Interviewer: The site is a stretch of strands and loops where exposed hydrophobic side chains lie among lysines and polar groups. How does a nanobody cover the former while accommodating the latter?

The target is ribonuclease P protein component 1, from the DPANN group: MKKTTIYPHELIGEKIVIVASKNPFNLSISGRVVDETKSTIVVEQKDTKKRLFKNNITIKLVRNGQIINGQELAKRPEERLKGK

The starting nanobody is: EVQLVESGGGLVQPGGSLRLSCTTSTSGVIILLQGWYRQAPGKQRELVASIKGDGDKNYADSMKGRFTISRDNARNTVFLEMNNLTTEDTAVYYCNAVILFRSGVVRDYWGQGTQVTVSS

Modelled complex:
Amino acid sequence: MKKTTIYPHELIGEKIVIVASKNPFNLSISGRVVDETKSTIVVEQKDTKKRLFKNNITIKLVRNGQIINGQELAKRPEERLKGK
Amino acid sequence: EVQLVESGGGLVQPGGSLRLSCTTSTSGVIILLQGWYRQAPGKQRELVASIKGDGDKNYADSMKGRFTISRDNARNTVFLEMNNLTTEDTAVYYCNAVILFRSGVVRDYWGQGTQVTVSS
């Protein structure tokens, strides 16, 4: 069956694109996730690092095209495993 | 309404080449990202190549050197040149576009897919 996967600790290393943002200056930001906290991610783009609040963004995982609402990521990775 | 029109798939012998194209119908929108994904039977969908609105390109590691993505900005058409094809490249290839509308809404669009079959 089809499944949507958000892996613990798995965002670090992923290439992503910001496809929606409450702050429009963050649209089109793309790059590799180099850090993650409960409420933020850090994306590296051409040697520049940008910190983004998860609650303000929707991302696309470039690897498989999956769209993920940042609010669903606004838990620590271990809390995401609880499913709610 | 946005439509993605794909063409160029088909049957080809190993070592052969194909060129896929995908035209995105648009009016008053910004294309943030376009690209190609593929899905072989029993496998998960995977990136082949993508190109951002600024022209920055990204290739899956296994495609680098064999596949080339390009874009005709005037026609919102993305191309995938596939060379040195092997049977492992057999899959349905999907065009994808992420579009920003004037309203500020972003939508993710997928084509219906075009079959590429590499077989003798």

Designer: Initially, its framework residues Tyr37, Arg45 and Leu47 hydrogen-bond to the target's backbone between Val62 and Asn64, while CDR3 residues Asn96 and Asp108 engage the target's Lys60. Numbering is sequential along each chain, rather than by an antibody scheme. All structures and binding effects here are computed, not measured, and may be mistaken.

Interviewer: With that design as the reference, what does K52N+K57I do in CDR2?

Designer: Predicted affinity rises. Asn52 gives up the lysine's hydrogen bond to the target's Ser30, and Ile57 only grazes its Lys15. Shedding positive charge near a lysine-rich surface may help, though neither mutation is isolated. This mutant becomes the reference.

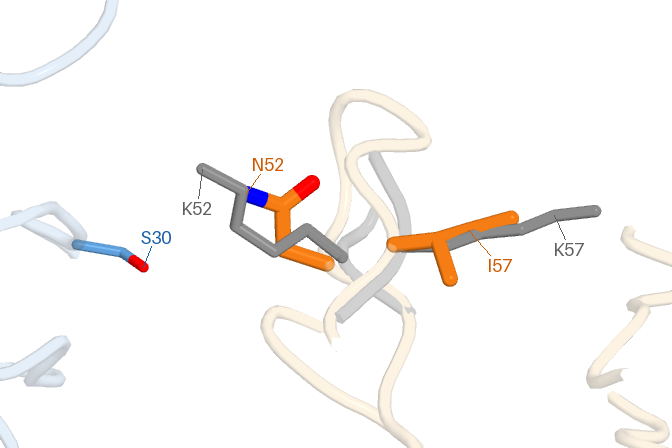
K52N+K57I near the target's Ser30, with the old binder overlaid on the new pose; old side chains are gray, new ones orange and target residues blue. The close-ups each come from a single predicted structure, whose polar contacts are dashed; the discussion ignores those that don't recur across predictions.

Interviewer: And L32Q, in CDR1?

Designer: It is inferior by the score. Leu32 rests against the target's Ser28, whereas Gln32 merely brushes Val19, Leu27 and Ser28. In this setting, the amide seems to sacrifice packing without finding a hydrogen-bond partner. The reference stays.

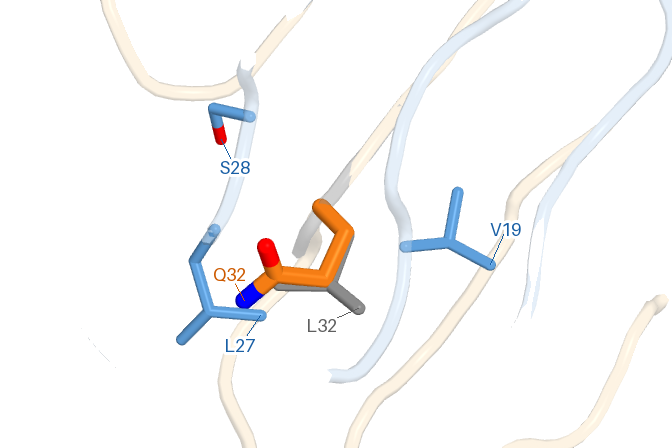
L32Q near the target's Val19, Leu27 and Ser28, with the old binder overlaid.

Interviewer: What about N58D+L100Y?

Designer: The pair is predicted to be neutral and is not kept. In CDR2, Asp58 turns simple contact with the target's Lys15 into a salt bridge, while CDR3 position 100 finds no lasting partner as leucine or tyrosine. An exposed salt bridge may scarcely repay the cost of displacing water.

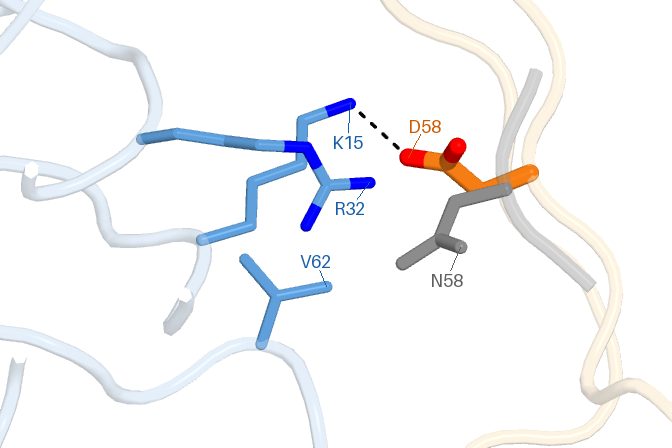
N58D with the target's Lys15, Arg32 and Val62.

Interviewer: How does N52F fare?

Designer: Predicted binding is stronger. Where asparagine only skims the target's Ser30, phenylalanine lies against Lys15, Val17, Ser30 and Val62, plausibly burying the valines and the lysine's hydrocarbon stem. The binder's Asn58 also gains a hydrogen bond to Lys15. This is the new reference.

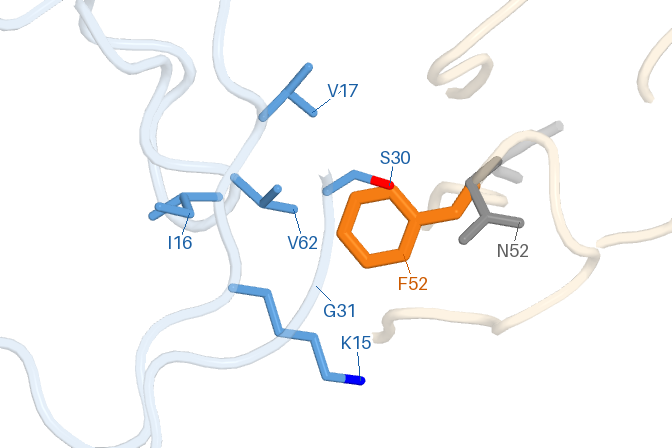
N52F with the target's Lys15, Val17, Ser30 and Val62.

Interviewer: What happens with L100I+G104P, both in CDR3?

Designer: Predicted affinity falls, so both are dropped. These positions make only glancing contact around the target's Leu27 and Ser28, before and after. The contacts explain little, though branching and proline could restrict the loop's shape.

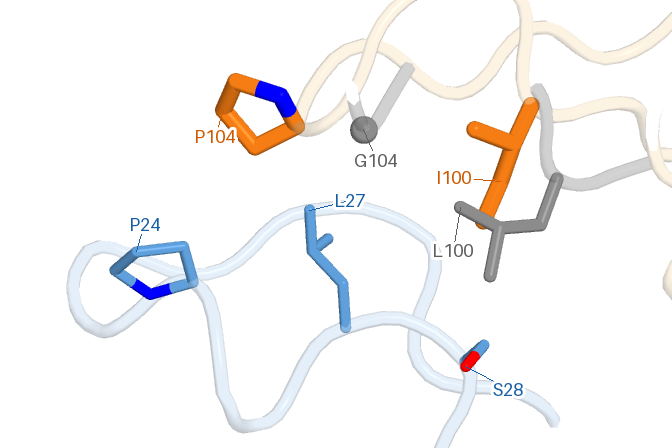
L100I+G104P near the target's Pro24, Leu27 and Ser28.

Interviewer: And L32Y+G104F?

Designer: It is strongly disfavored by the calculation. Tyr32 hydrogen-bonds to the backbone of the target's Ser28 but lacks leucine's packing against Val17, and Phe104 hardly reaches Leu27. The binder's Phe52 also loses the target's Val62, and Asn58 its bond to Lys15. The added bulk may unsettle the fit; the reference stands.

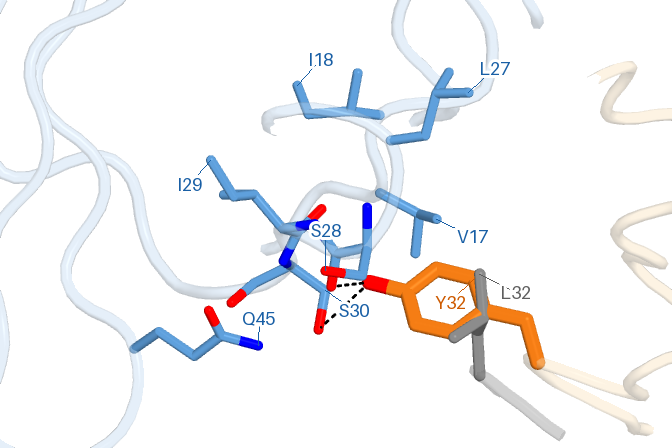
L32Y with the target's Val17, Leu27 and Ser28.

Interviewer: What does L32Q+D54Y give?

Designer: It is superior by the score and becomes the reference. Gln32 trades contact with the target's Val17 for hydrogen bonds to the backbone of Leu27 and Ser28. In CDR2, Asp54 meets only the target's Lys46, whereas Tyr54 also covers Ser30, Gly31 and Gln45. The binder's Leu100 settles against Leu27 and Ser28 too. Glutamine behaves differently from before, perhaps because its surroundings have changed, but its share of the gain is unknown.

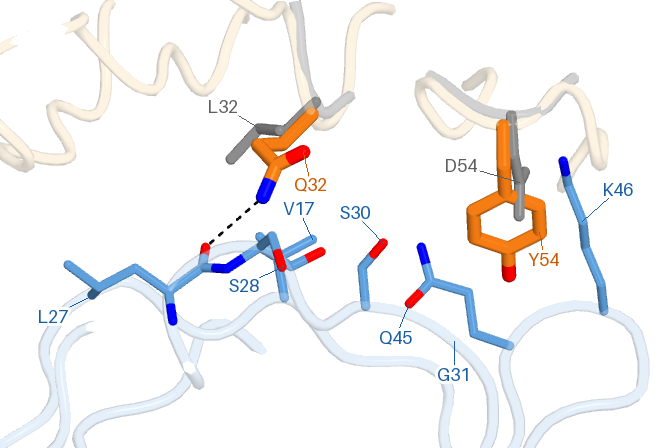
L32Q+D54Y with the target's Leu27, Ser28, Ser30, Gly31, Gln45 and Lys46.

Interviewer: What about Y54W+N96H?

Designer: Predicted binding is weaker, and neither is kept. Trp54 hydrogen-bonds to the target's Ser30 but loses tyrosine's contact with Gly31. His96 touches the target's Lys60 without asparagine's hydrogen bond. Either loss could outweigh the new bonding.

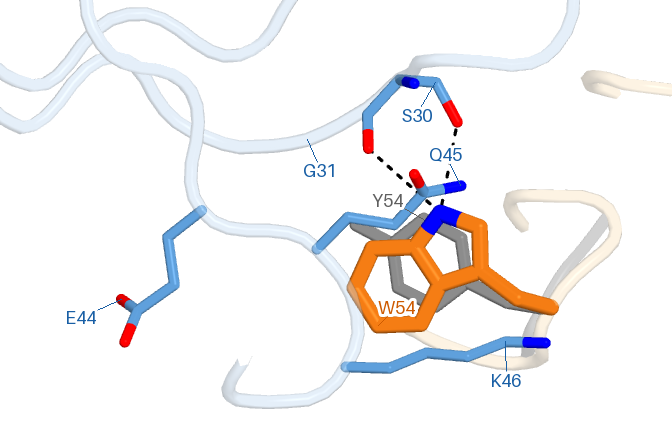
Y54W with the target's Ser30, Gly31, Gln45 and Lys46.

Interviewer: And I30G, in CDR1?

Designer: It is predicted to be neutral, leaving the reference unchanged. Neither residue holds on to the target, so this side chain looks dispensable, even though the binder's Gln32 loses some of its hold on the target's Leu27 and Ser28.

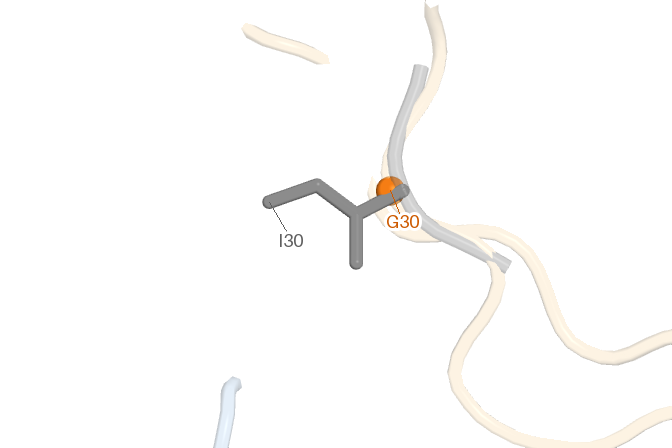
I30G, with no target residue close enough to be drawn.

Interviewer: How does Y54R+L100I compare?

Designer: Predicted affinity falls sharply, and the mutant is discarded. Of tyrosine's partners on the target, Arg54 retains only Lys46, a like charge. Ile100 just grazes the target's Leu27 and Ser28, where leucine sits snugly. Lost packing at both positions and repulsion may all contribute.

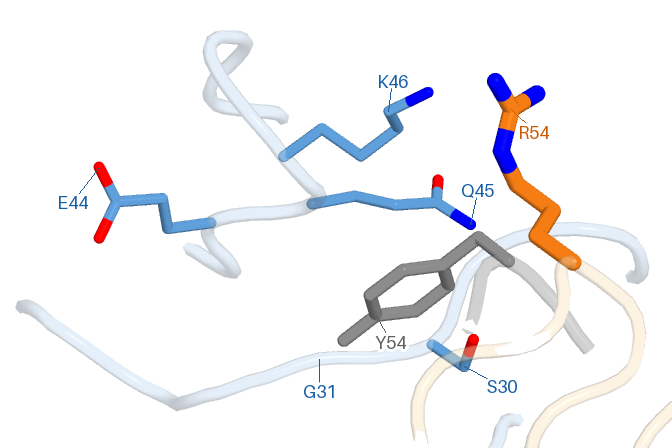
Y54R with the target's Ser30, Gly31, Gln45 and Lys46.

Interviewer: What about F52T+N58T?

Designer: It is far inferior by the score and is set aside. Thr58 preserves the hydrogen bond to the target's Lys15 but loses Val62. Thr52 only brushes the target's Val17 and Ser28, and the pose shifts. Losing the ring's broad coverage is a likely cause, although the pair cannot be separated.

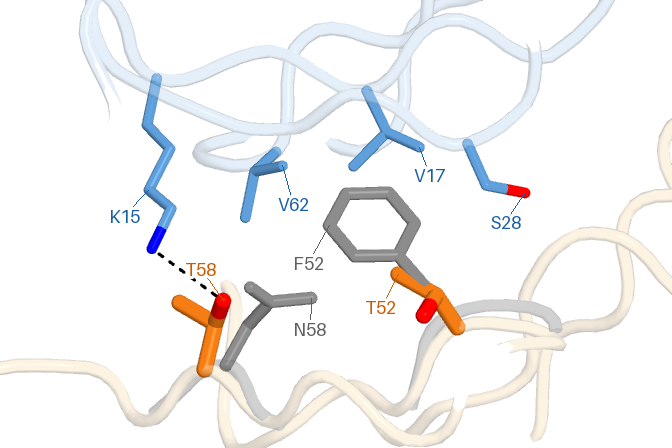
F52T+N58T near the target's Lys15, Val17, Ser28 and Val62, with the old binder overlaid.

Interviewer: And L33V, in CDR1?

Designer: Predicted binding is much weaker. Leucine spans the target's Val17 and Val62, while valine, one carbon shorter, reaches only Val17. Hydrophobicity apparently needs to come with enough reach, so Leu33 stays.

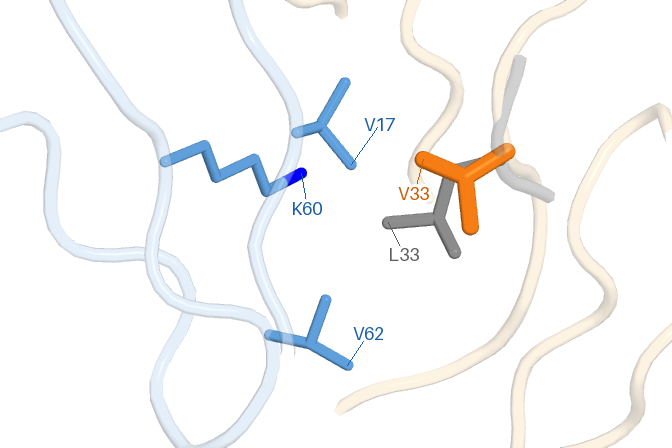
L33V with the target's Val17, Lys60 and Val62.

Interviewer: What does Y54S do?

Designer: It is predicted to be deleterious. Serine keeps contact with the target's Lys46 but uncovers Ser30, Gly31 and Gln45. This single mutation suggests that tyrosine's ring contributes in its own right, and Tyr54 remains.

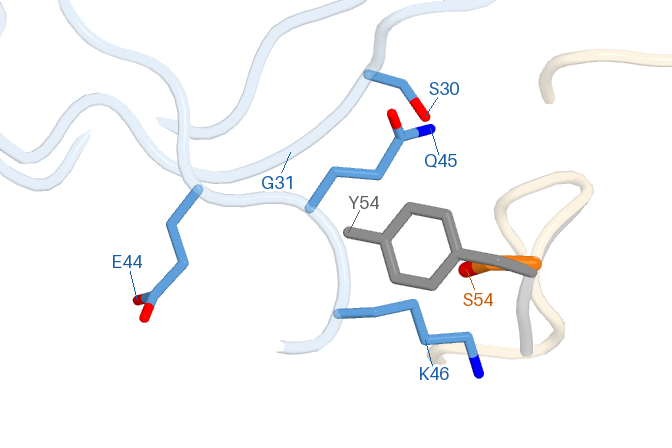
Y54S with the target's Ser30, Gly31, Gln45 and Lys46.

Interviewer: How about L33R+N58K?

Designer: It is heavily disfavored by the calculation and is not adopted. The model cannot place this binder reliably, so its contacts are unknown. The mutations introduce positive charge where Leu33 covers the target's Val17 and Val62 and where Asn58 bonds to its Lys15, both plausible mismatches.

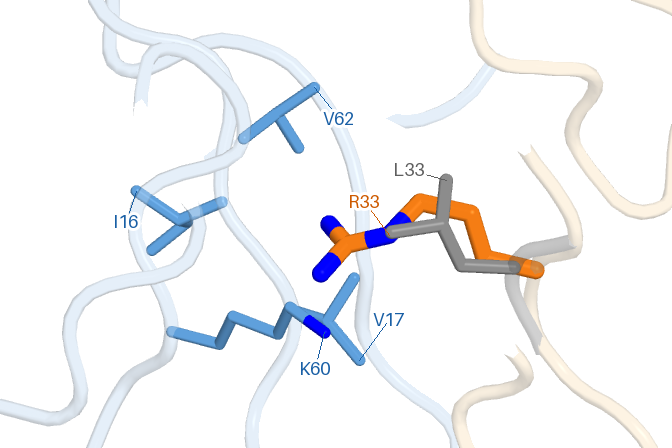
L33R, laid onto the reference pose, near the target's Val17, Lys60 and Val62.

Interviewer: And N58K alone?

Designer: Predicted affinity drops steeply. Lys58 loses both the hydrogen bond to the target's Lys15 and the contact with Val62. Asparagine, aspartate and threonine can all accept a bond from lysine; another lysine would probably be repelled. Asn58 stays.

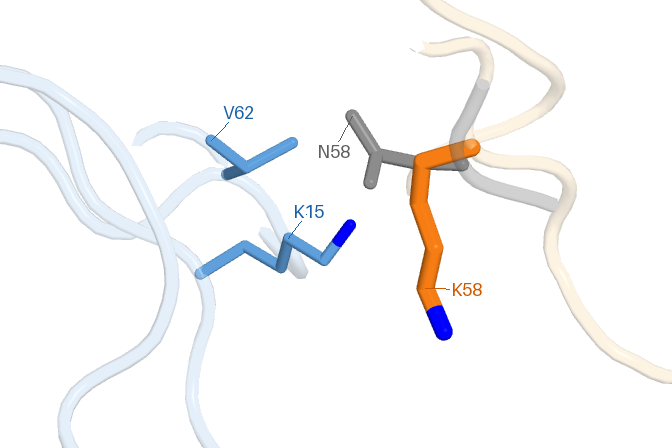
N58K near the target's Lys15 and Val62.

Interviewer: What happens with S50F, in CDR2?

Designer: It is predicted to be strongly deleterious. Serine skims the target's Val62, and Phe50 presses against both Lys15 and Val62. However, the binder's Phe52 loses the target's Val17 and Val62, and Tyr54 loses Ser30. The new ring seems to crowd out its neighbours, so Ser50 is retained.

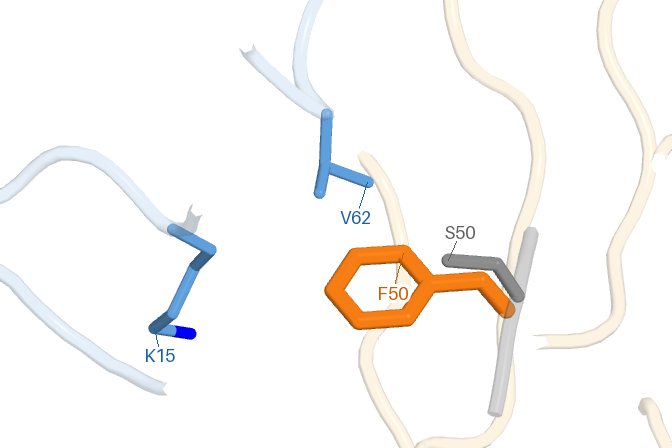
S50F with the target's Lys15 and Val62.

Interviewer: And N96G+L100V?

Designer: Predicted binding is weaker, and the reference holds. Gly96 has no side chain to bond to the target's Lys60, and Val100 falls short of its Leu27 and Ser28. Either loss could be responsible.

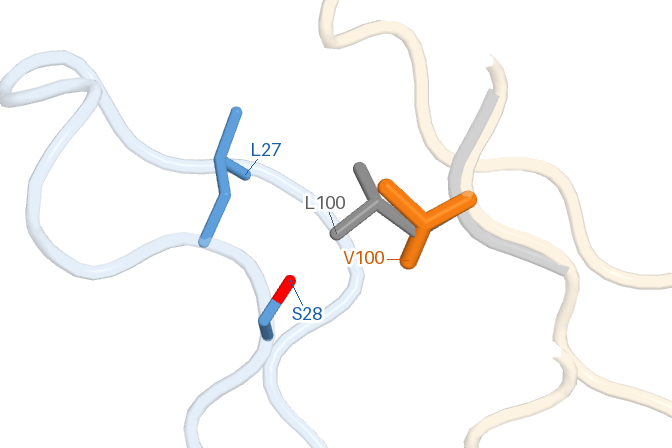
L100V near the target's Leu27 and Ser28.

Interviewer: Which design is best overall?

Designer: The one carrying L32Q+K52F+D54Y+K57I. It is far superior to the start by the score, although confidence in its modelled interface is only moderate.

Its sequence is: EVQLVESGGGLVQPGGSLRLSCTTSTSGVIIQLQGWYRQAPGKQRELVASIFGYGDINYADSMKGRFTISRDNARNTVFLEMNNLTTEDTAVYYCNAVILFRSGVVRDYWGQGTQVTVSS

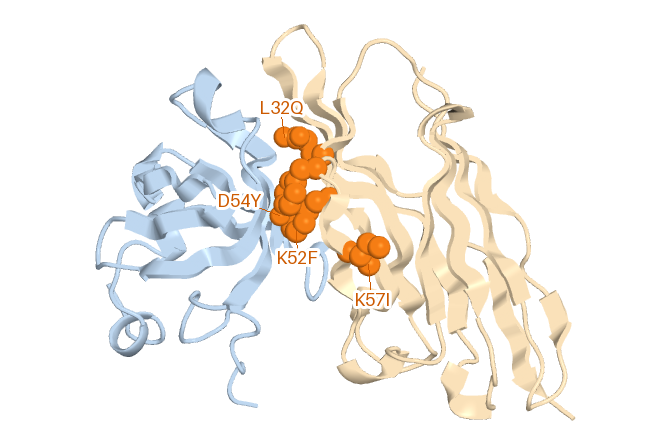
The final complex, with the target pale blue, the binder pale orange and side chains that differ from the start as orange spheres.

Interviewer: So what does this target want from a binder?

Designer: The predictions favor covering its Val17 and Val62 with the binder's Leu33 and Phe52, leaving room by keeping position 50 small. Beside that core, they favor tyrosine at binder position 54, lying across the target's Ser30, Gly31, Gln45 and Lys46.

At the edges, they favor a hydrogen-bond acceptor such as Asn58 for the target's Lys15. The best model also has Asn96 and Asp108 engaging the target's Lys60, Leu100 and Gln32 against its Leu27 and Ser28, and framework residues Tyr37 and Leu47 bonding to the backbone of its Val62 and Arg63. Those roles are less certain, since the contacts are untested, probed only in pairs or, for Gln32, dependent on context.

The predictions argue against positive charge facing the target's lysines, shortened side chains at binder positions 33 and 54, and extra bulk that displaces existing packing.